# Mutating a minibinder against a DUF4440 domain-containing protein

Our target was a DUF4440 domain-containing protein from Gammaproteobacteria.

Target sequence: MLLEKLRLLECSLHGDRRNDREWLELILHPEFREITRSGVTVDRSETIASLLSEKAAPYILSSDFRLTEMGCGYALLHYRTFYADGSHHALRSSCWICSDEGQWTLFFHQGTPAAGNAGVQG

Starting minibinder: SKRYTLAEALLILVRRGHEELDANPGATPDELRAIFREVKRRHLTNIPESEFVFYMEQVVELMRREAAARAAGGPAGLRRVRREQAQPRDHF

All the structures and effects that follow were computed from models of the interface, not measured.

## Glu51Ile/Asp90Leu

Our first mutant made two acidic binder residues hydrophobic. Glu51, on helix 3, had formed a salt bridge with the target's Arg7, and Asp90, in the tail loop, had hydrogen-bonded to the target's Thr36, Arg37 and Ser38.

The predicted effect was negative. Ile51 found no steady partner, Leu90 kept only packing and a backbone hydrogen bond, and the binder shifted. Losing either polar interaction could have been responsible. The starting design remained the parent sequence, the best so far.

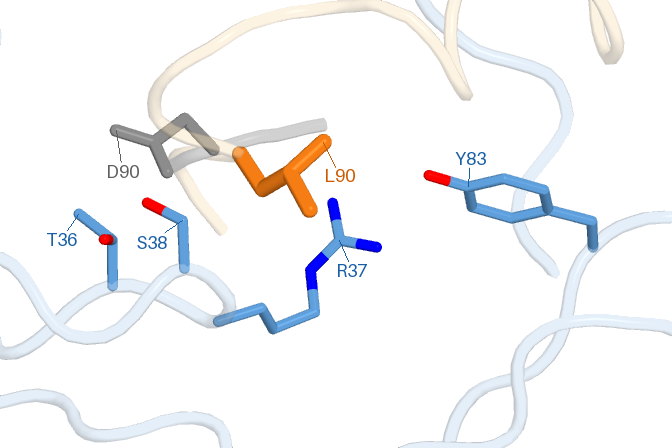
Asp90Leu beside target Thr36, Arg37 and Ser38, with the old side chain gray, the new one orange and target residues blue. Throughout, dashed lines are the polar contacts of just the one model drawn; the description keeps to bonds found in a majority of the models.

## Leu10Trp

On binder helix 1, Leu10 lay against the target's Leu61 and Phe82. What about tryptophan there?

This mutant was expected to be a weaker binder. Trp10 reached only Phe82, perhaps because its rigid ring was too bulky to settle beside both residues.

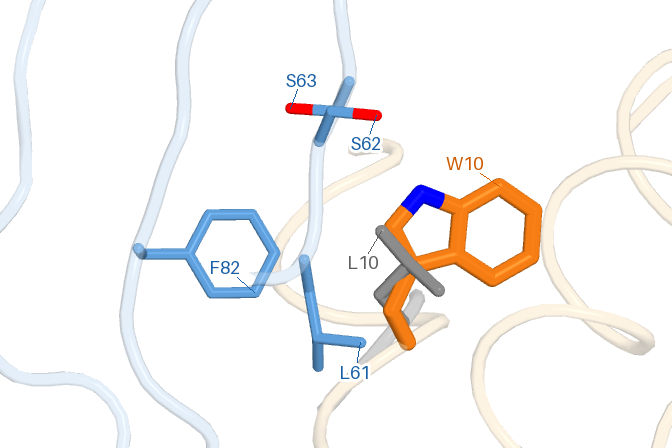
Leu10Trp with target Leu61 and Phe82.

## Phe54Trp/Gln58Tyr

Next, two helix 3 residues grew larger. Phe54 had rested on the target's Arg7, Cys11 and Phe65. Gln58 had touched target Leu61 and hydrogen-bonded to target Ser62 and, through its own backbone, Tyr59.

The pair was predicted to be harmful. Trp54 merely grazed Arg7, while Tyr58 reached Cys11 and kept the Ser62 bond but lost the one to Tyr59. The larger rings probably fitted poorly, though we could not separate their effects.

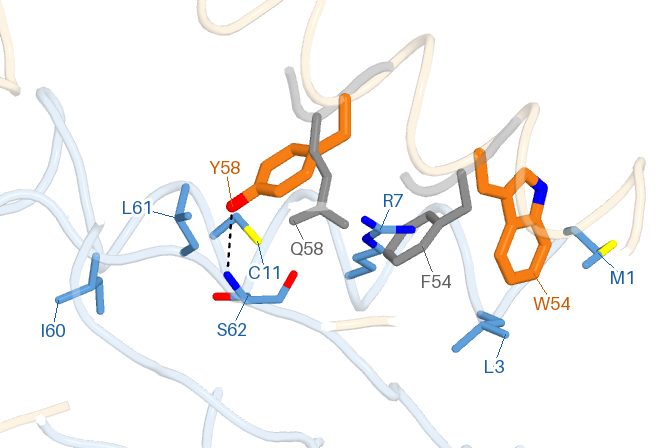
Phe54Trp/Gln58Tyr near target Arg7, Cys11 and Ser62, with the old binder laid onto the new pose.

## Phe92Asp

The binder's last residue, Phe92, sat among the target's Leu13, Leu28, Phe32, Thr47, Leu51, Leu106 and His109. Here it became aspartate.

The predicted effect was strongly negative, and the binder could no longer be placed on the target with confidence. The likely reason was that this largely hydrophobic pocket needed filling, and a small, charged group is costly to take out of water.

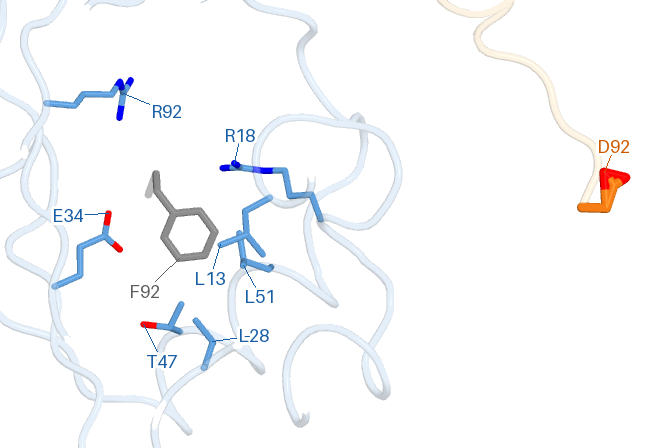
Phe92Asp laid onto the parent's pose, among target Leu13, Leu28, Thr47 and Leu51.

## His18Arg

Back on helix 1, arginine replaced His18, which had no lasting contact with the target.

This mutation was predicted to be helpful. Arg18 only brushed the target's Ala84. Elsewhere, binder Leu11 gained target Ala84 and binder His91 gained target Val42, while some other tail contacts disappeared. None of this clearly explained the gain, but Arg18 joined the parent sequence.

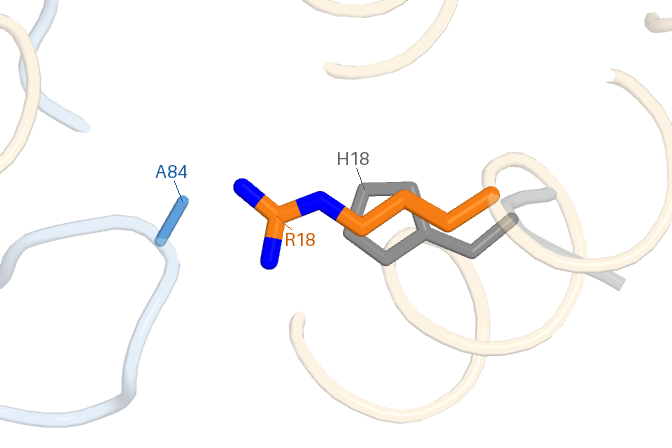
His18Arg beside target Ala84.

## Gln58Tyr

Now tyrosine was tried alone at position 58. In the new parent, Gln58 touched the target's Leu61 and hydrogen-bonded to its Tyr59 and Ser62.

The mutant was expected to be a much weaker binder. Tyr58 leaned on target Cys11 and gave up those hydrogen bonds, and binder Phe54 lost target Phe65. Apparently an aromatic contact was no substitute for polar links along this stretch of the target.

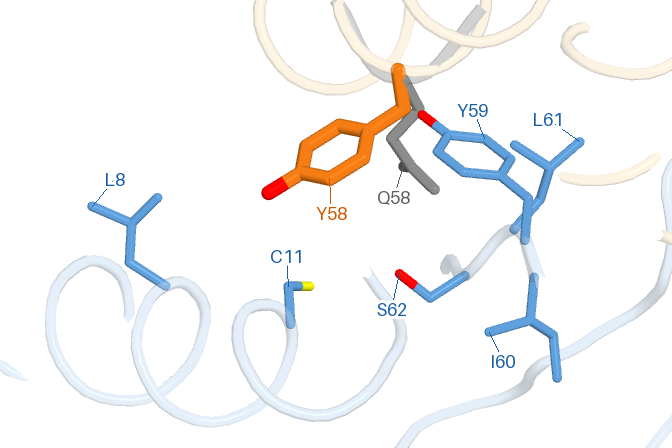
Gln58Tyr with target Cys11, Tyr59, Leu61 and Ser62.

## Leu21Phe/Tyr55Gln

Of the next two residues mutated, Leu21 on helix 1 had no steady target partner. Tyr55 on helix 3 lay against the target's Ser63 and hydrogen-bonded to the backbone of its Asp64.

The predicted effect was positive, and both mutations entered the parent sequence. Yet neither new residue made a steady target contact, and target Ala84 simply traded binder Leu11 for Val14. The contacts left this gain unexplained.

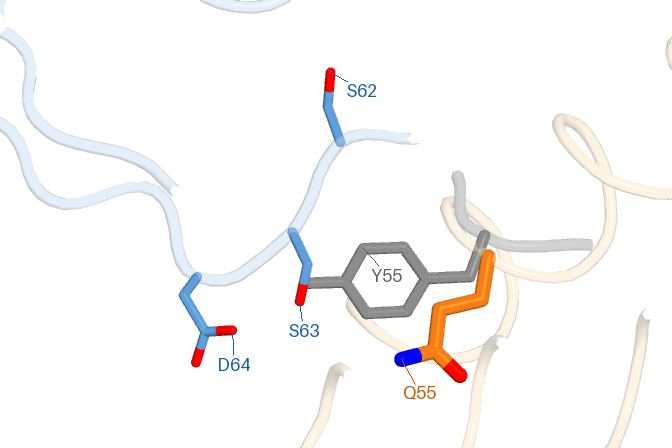
Tyr55Gln near target Ser62, Ser63 and Asp64.

## Pro88Val/Arg89Ala

That brought us back to the tail. Pro88 touched the target's Arg37 and His88. Arg89 contacted target Ala56 and Pro58, while its backbone hydrogen-bonded to target Arg37 and Tyr83.

With valine and alanine in their places, the design was expected to be a stronger binder, and it became the parent sequence. Val88 kept proline's partners and added Tyr83, and Ala89 retained the backbone bonds. So the long arginine side chain looked dispensable. Better packing or less positive charge near the target's arginines might have helped, but neither mutation was tested alone.

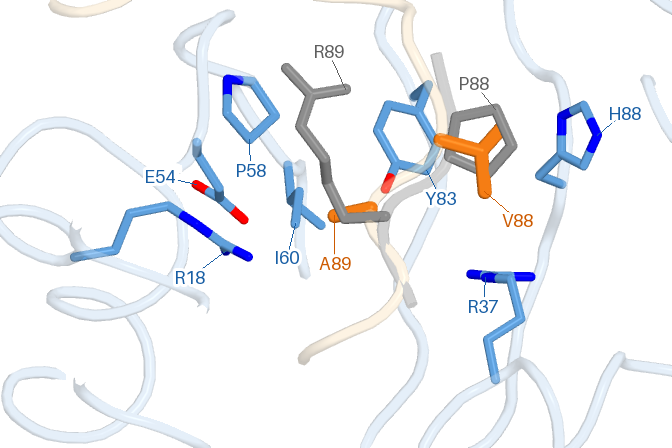
Pro88Val/Arg89Ala among target Arg37, Pro58, Tyr83 and His88.

## Leu6Ser/Phe54His

Two hydrophobic binder residues then turned polar: Leu6, which touched target Asp64, and Phe54, which rested on target Arg7, Cys11 and Phe65.

The pair was predicted to be harmless, though no improvement, so the parent stayed. Ser6 skimmed target Ser63 and Asp64. His54 kept Arg7 and Phe65 and hydrogen-bonded to target Ser62, which may have offset the loss of Cys11.

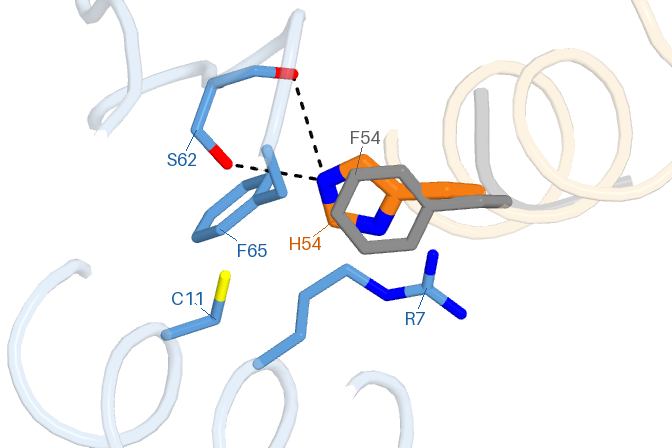
Phe54His with target Arg7, Cys11, Ser62 and Phe65.

## Leu10Ala/Arg18Gln

This mutant trimmed Leu10, the partner of target Leu61 and Phe82, and neutralized Arg18, which brushed target Ala84.

The predicted effect was neutral, and neither mutation was kept. Ala10 still touched Phe82, while Gln18 had no steady contact. Binder Gln58 picked up target Leu61 and binder Leu11 reached target Ala84, so other residues may have compensated.

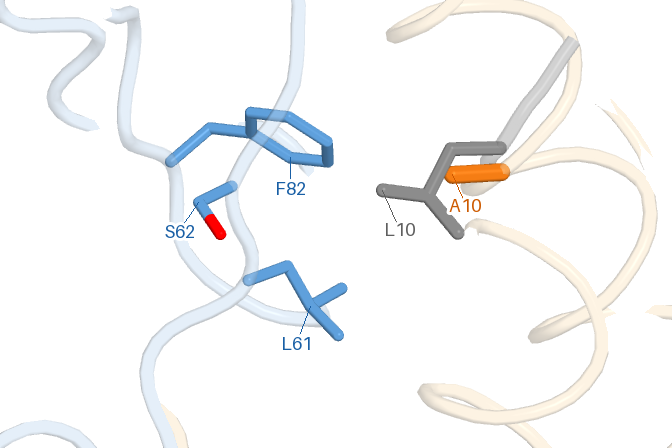
Leu10Ala beside target Leu61 and Phe82.

## His91Asp

In the tail, His91 hydrogen-bonded to the target's Glu34 and Ser50 and lay against its Val42, Thr47 and Leu51. What would aspartate do?

It was predicted to be harmless, and the parent was retained. Asp91 sat close to like charges on target Glu34 and Glu54, but kept the Ser50 bond, the Leu51 contact and a backbone bond to target Arg18. Those may have been enough.

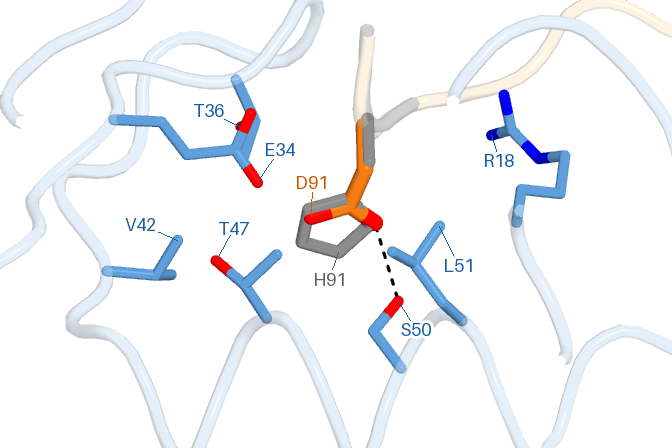
His91Asp among target Arg18, Glu34, Ser50 and Leu51.

## Leu6Ser/Val88Pro

Here serine again replaced Leu6, next to target Asp64, and proline returned in place of Val88, which touched target Arg37, Tyr83 and His88.

Predicted binding stayed about level, leaving the parent in place. Ser6 hydrogen-bonded to Asp64, and Pro88 kept valine's partners. This hinted that the earlier tail gain owed more to Arg89Ala, although Ser6 clouded the comparison.

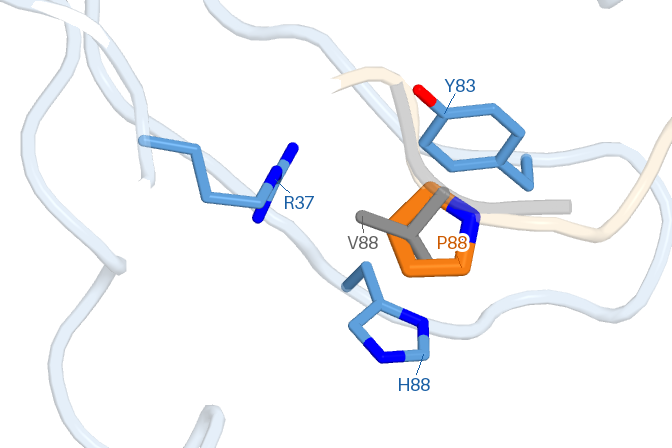
Val88Pro with target Arg37, Tyr83 and His88.

## Gly26Asn/Glu49Asp

These mutations fell in a binder loop and on helix 3, where neither Gly26 nor Glu49 steadily touched the target.

Their predicted effect was negligible, and they were not carried forward. The new residues had no steady target partners either, which was presumably why.

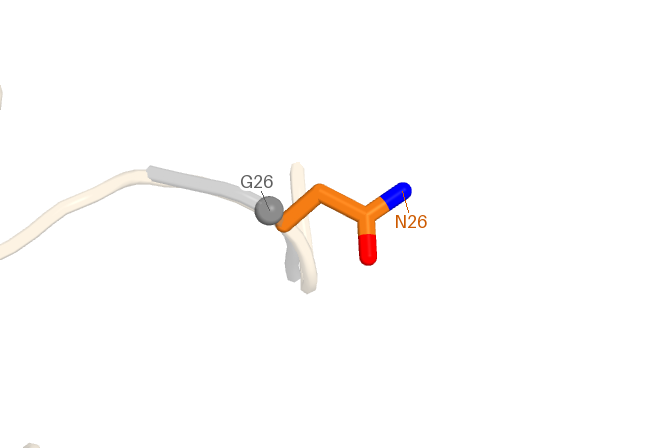
Gly26Asn, with no target residue near enough to draw.

## Gln58Glu/Ala89Leu

Next came a charge at position 58 and more bulk at 89. Gln58 had hydrogen-bonded to the target's Tyr59 and Ser62, and the Ala89 backbone to the target's Arg37 and Tyr83.

This combination was predicted to be very harmful. Glu58 held Ser62 but lost Tyr59, and Leu89 gained target Pro58 but lost Arg37. Binder Gln85 also lost its backbone pairing with Tyr59. Disturbed backbone bonding was a plausible cause, and either mutation could have been to blame.

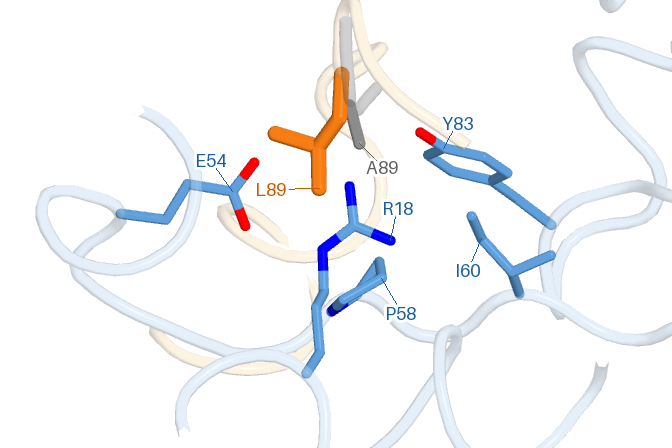
Ala89Leu near target Pro58, Ile60 and Tyr83.

## Val14Met/Ala86Tyr

Two residues with only light contacts were then enlarged. Val14 on helix 1 grazed the target's Leu61 and Ala84, and Ala86 on helix 4 grazed the target's Tyr83 and Asp85.

A weaker binder was the prediction. Met14 settled against Leu61 and Ala84, and Tyr86 against Ala84 and Asp85. But binder Ala7 lost target Phe82, binder Leu11 lost target Gly86, and binder Gln85 lost its backbone bond with target Tyr59. The added bulk may have nudged the helices out of position.

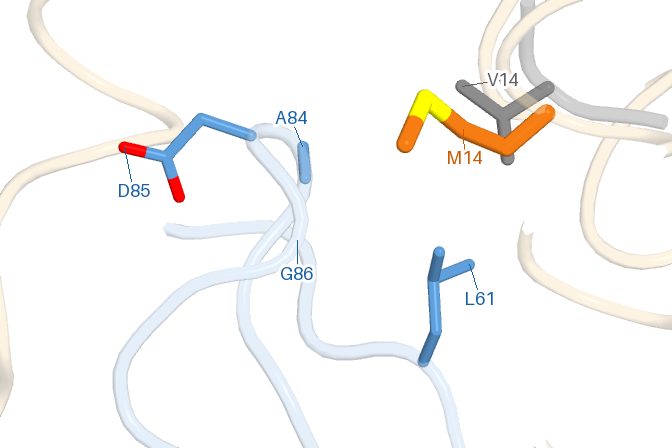
Val14Met beside target Leu61 and Ala84.

## Val14Trp/Ala86His

The same lightly touching pair, Val14 and Ala86, now became tryptophan and histidine.

The predicted effect was negative. Trp14 contacted the target's Tyr59, Leu61 and Ala84, and His86 hydrogen-bonded to target Asp85. Meanwhile, binder Gln58 and Gln85 both lost their backbone bonds to Tyr59. The new contacts seemed to come at the expense of more useful ones.

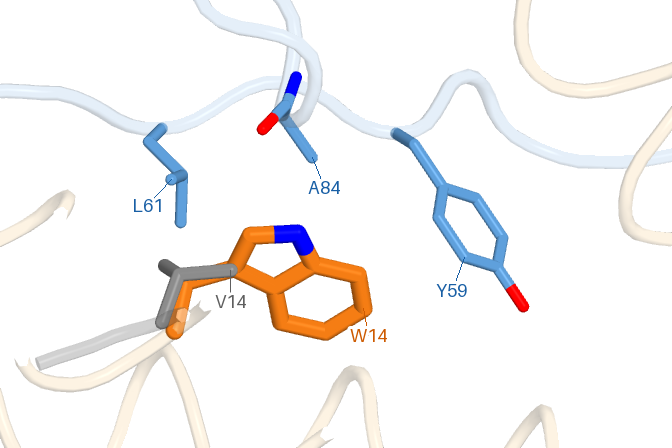
Val14Trp with target Tyr59, Leu61 and Ala84.

## Leu6Ser/Leu10Ala

This mutant shrank two helix 1 leucines together: Leu6, beside target Asp64, and Leu10, against target Leu61 and Phe82.

It was predicted to be harmless, and the parent sequence stood. Ser6 skimmed target Ser63 and Asp64, and Ala10 kept Phe82. Binder Leu11, Gln55 and Gln58 gained contacts with target Ala84, Ser62 and Leu61, respectively, perhaps making up the difference.

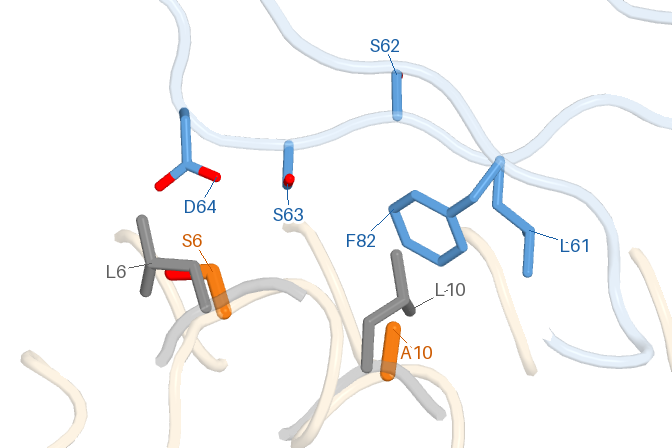
Leu6Ser/Leu10Ala near target Leu61, Ser63, Asp64 and Phe82.

## His18Arg/Leu21Phe/Tyr55Gln/Pro88Val/Arg89Ala

The best design carried these five mutations. It was expected to be a much stronger binder than the start, and its interface was modelled with confidence.

Final sequence: SKRYTLAEALLILVRRGREEFDANPGATPDELRAIFREVKRRHLTNIPESEFVFQMEQVVELMRREAAARAAGGPAGLRRVRREQAQVADHF

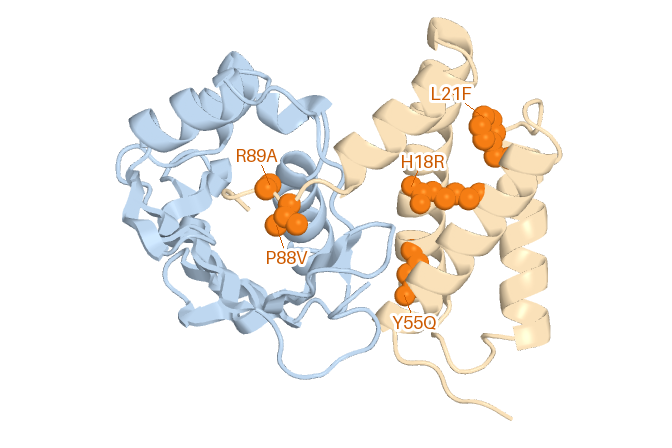
The final complex, with the target pale blue, the binder pale orange and side chains that differ from the start as orange spheres.

So what did this target want? In the binder's tail, the predictions favored a large hydrophobic side chain, Phe92, in the pocket around target Leu13, Phe32 and Leu51. Just before it, they favored a small Ala89 and a hydrogen-bonding Asp90 along target Thr36 to Ser38, though both positions changed only in double mutants. Position 88 accepted valine or proline, and 91 histidine or aspartate.

On the binder's helices, they favored glutamine at 58 and a modest ring, phenylalanine or histidine, at 54. Every mutant that lost the backbone bond from position 58 to target Tyr59 fared worse. Binder Glu61, Leu62, Arg65 and Gln85 also surrounded that tyrosine but were never varied. Positions 6 and 10 tolerated small residues, and the gains from mutants at 18, 21 and 55 had no clear explanation in the contacts.

The predictions argued against aspartate at 92, tyrosine at 58, tryptophan at 10, and enlarging 14 and 86 together. Keeping the pocket filled and the backbone well seated appeared to matter more than adding contacts with bigger side chains.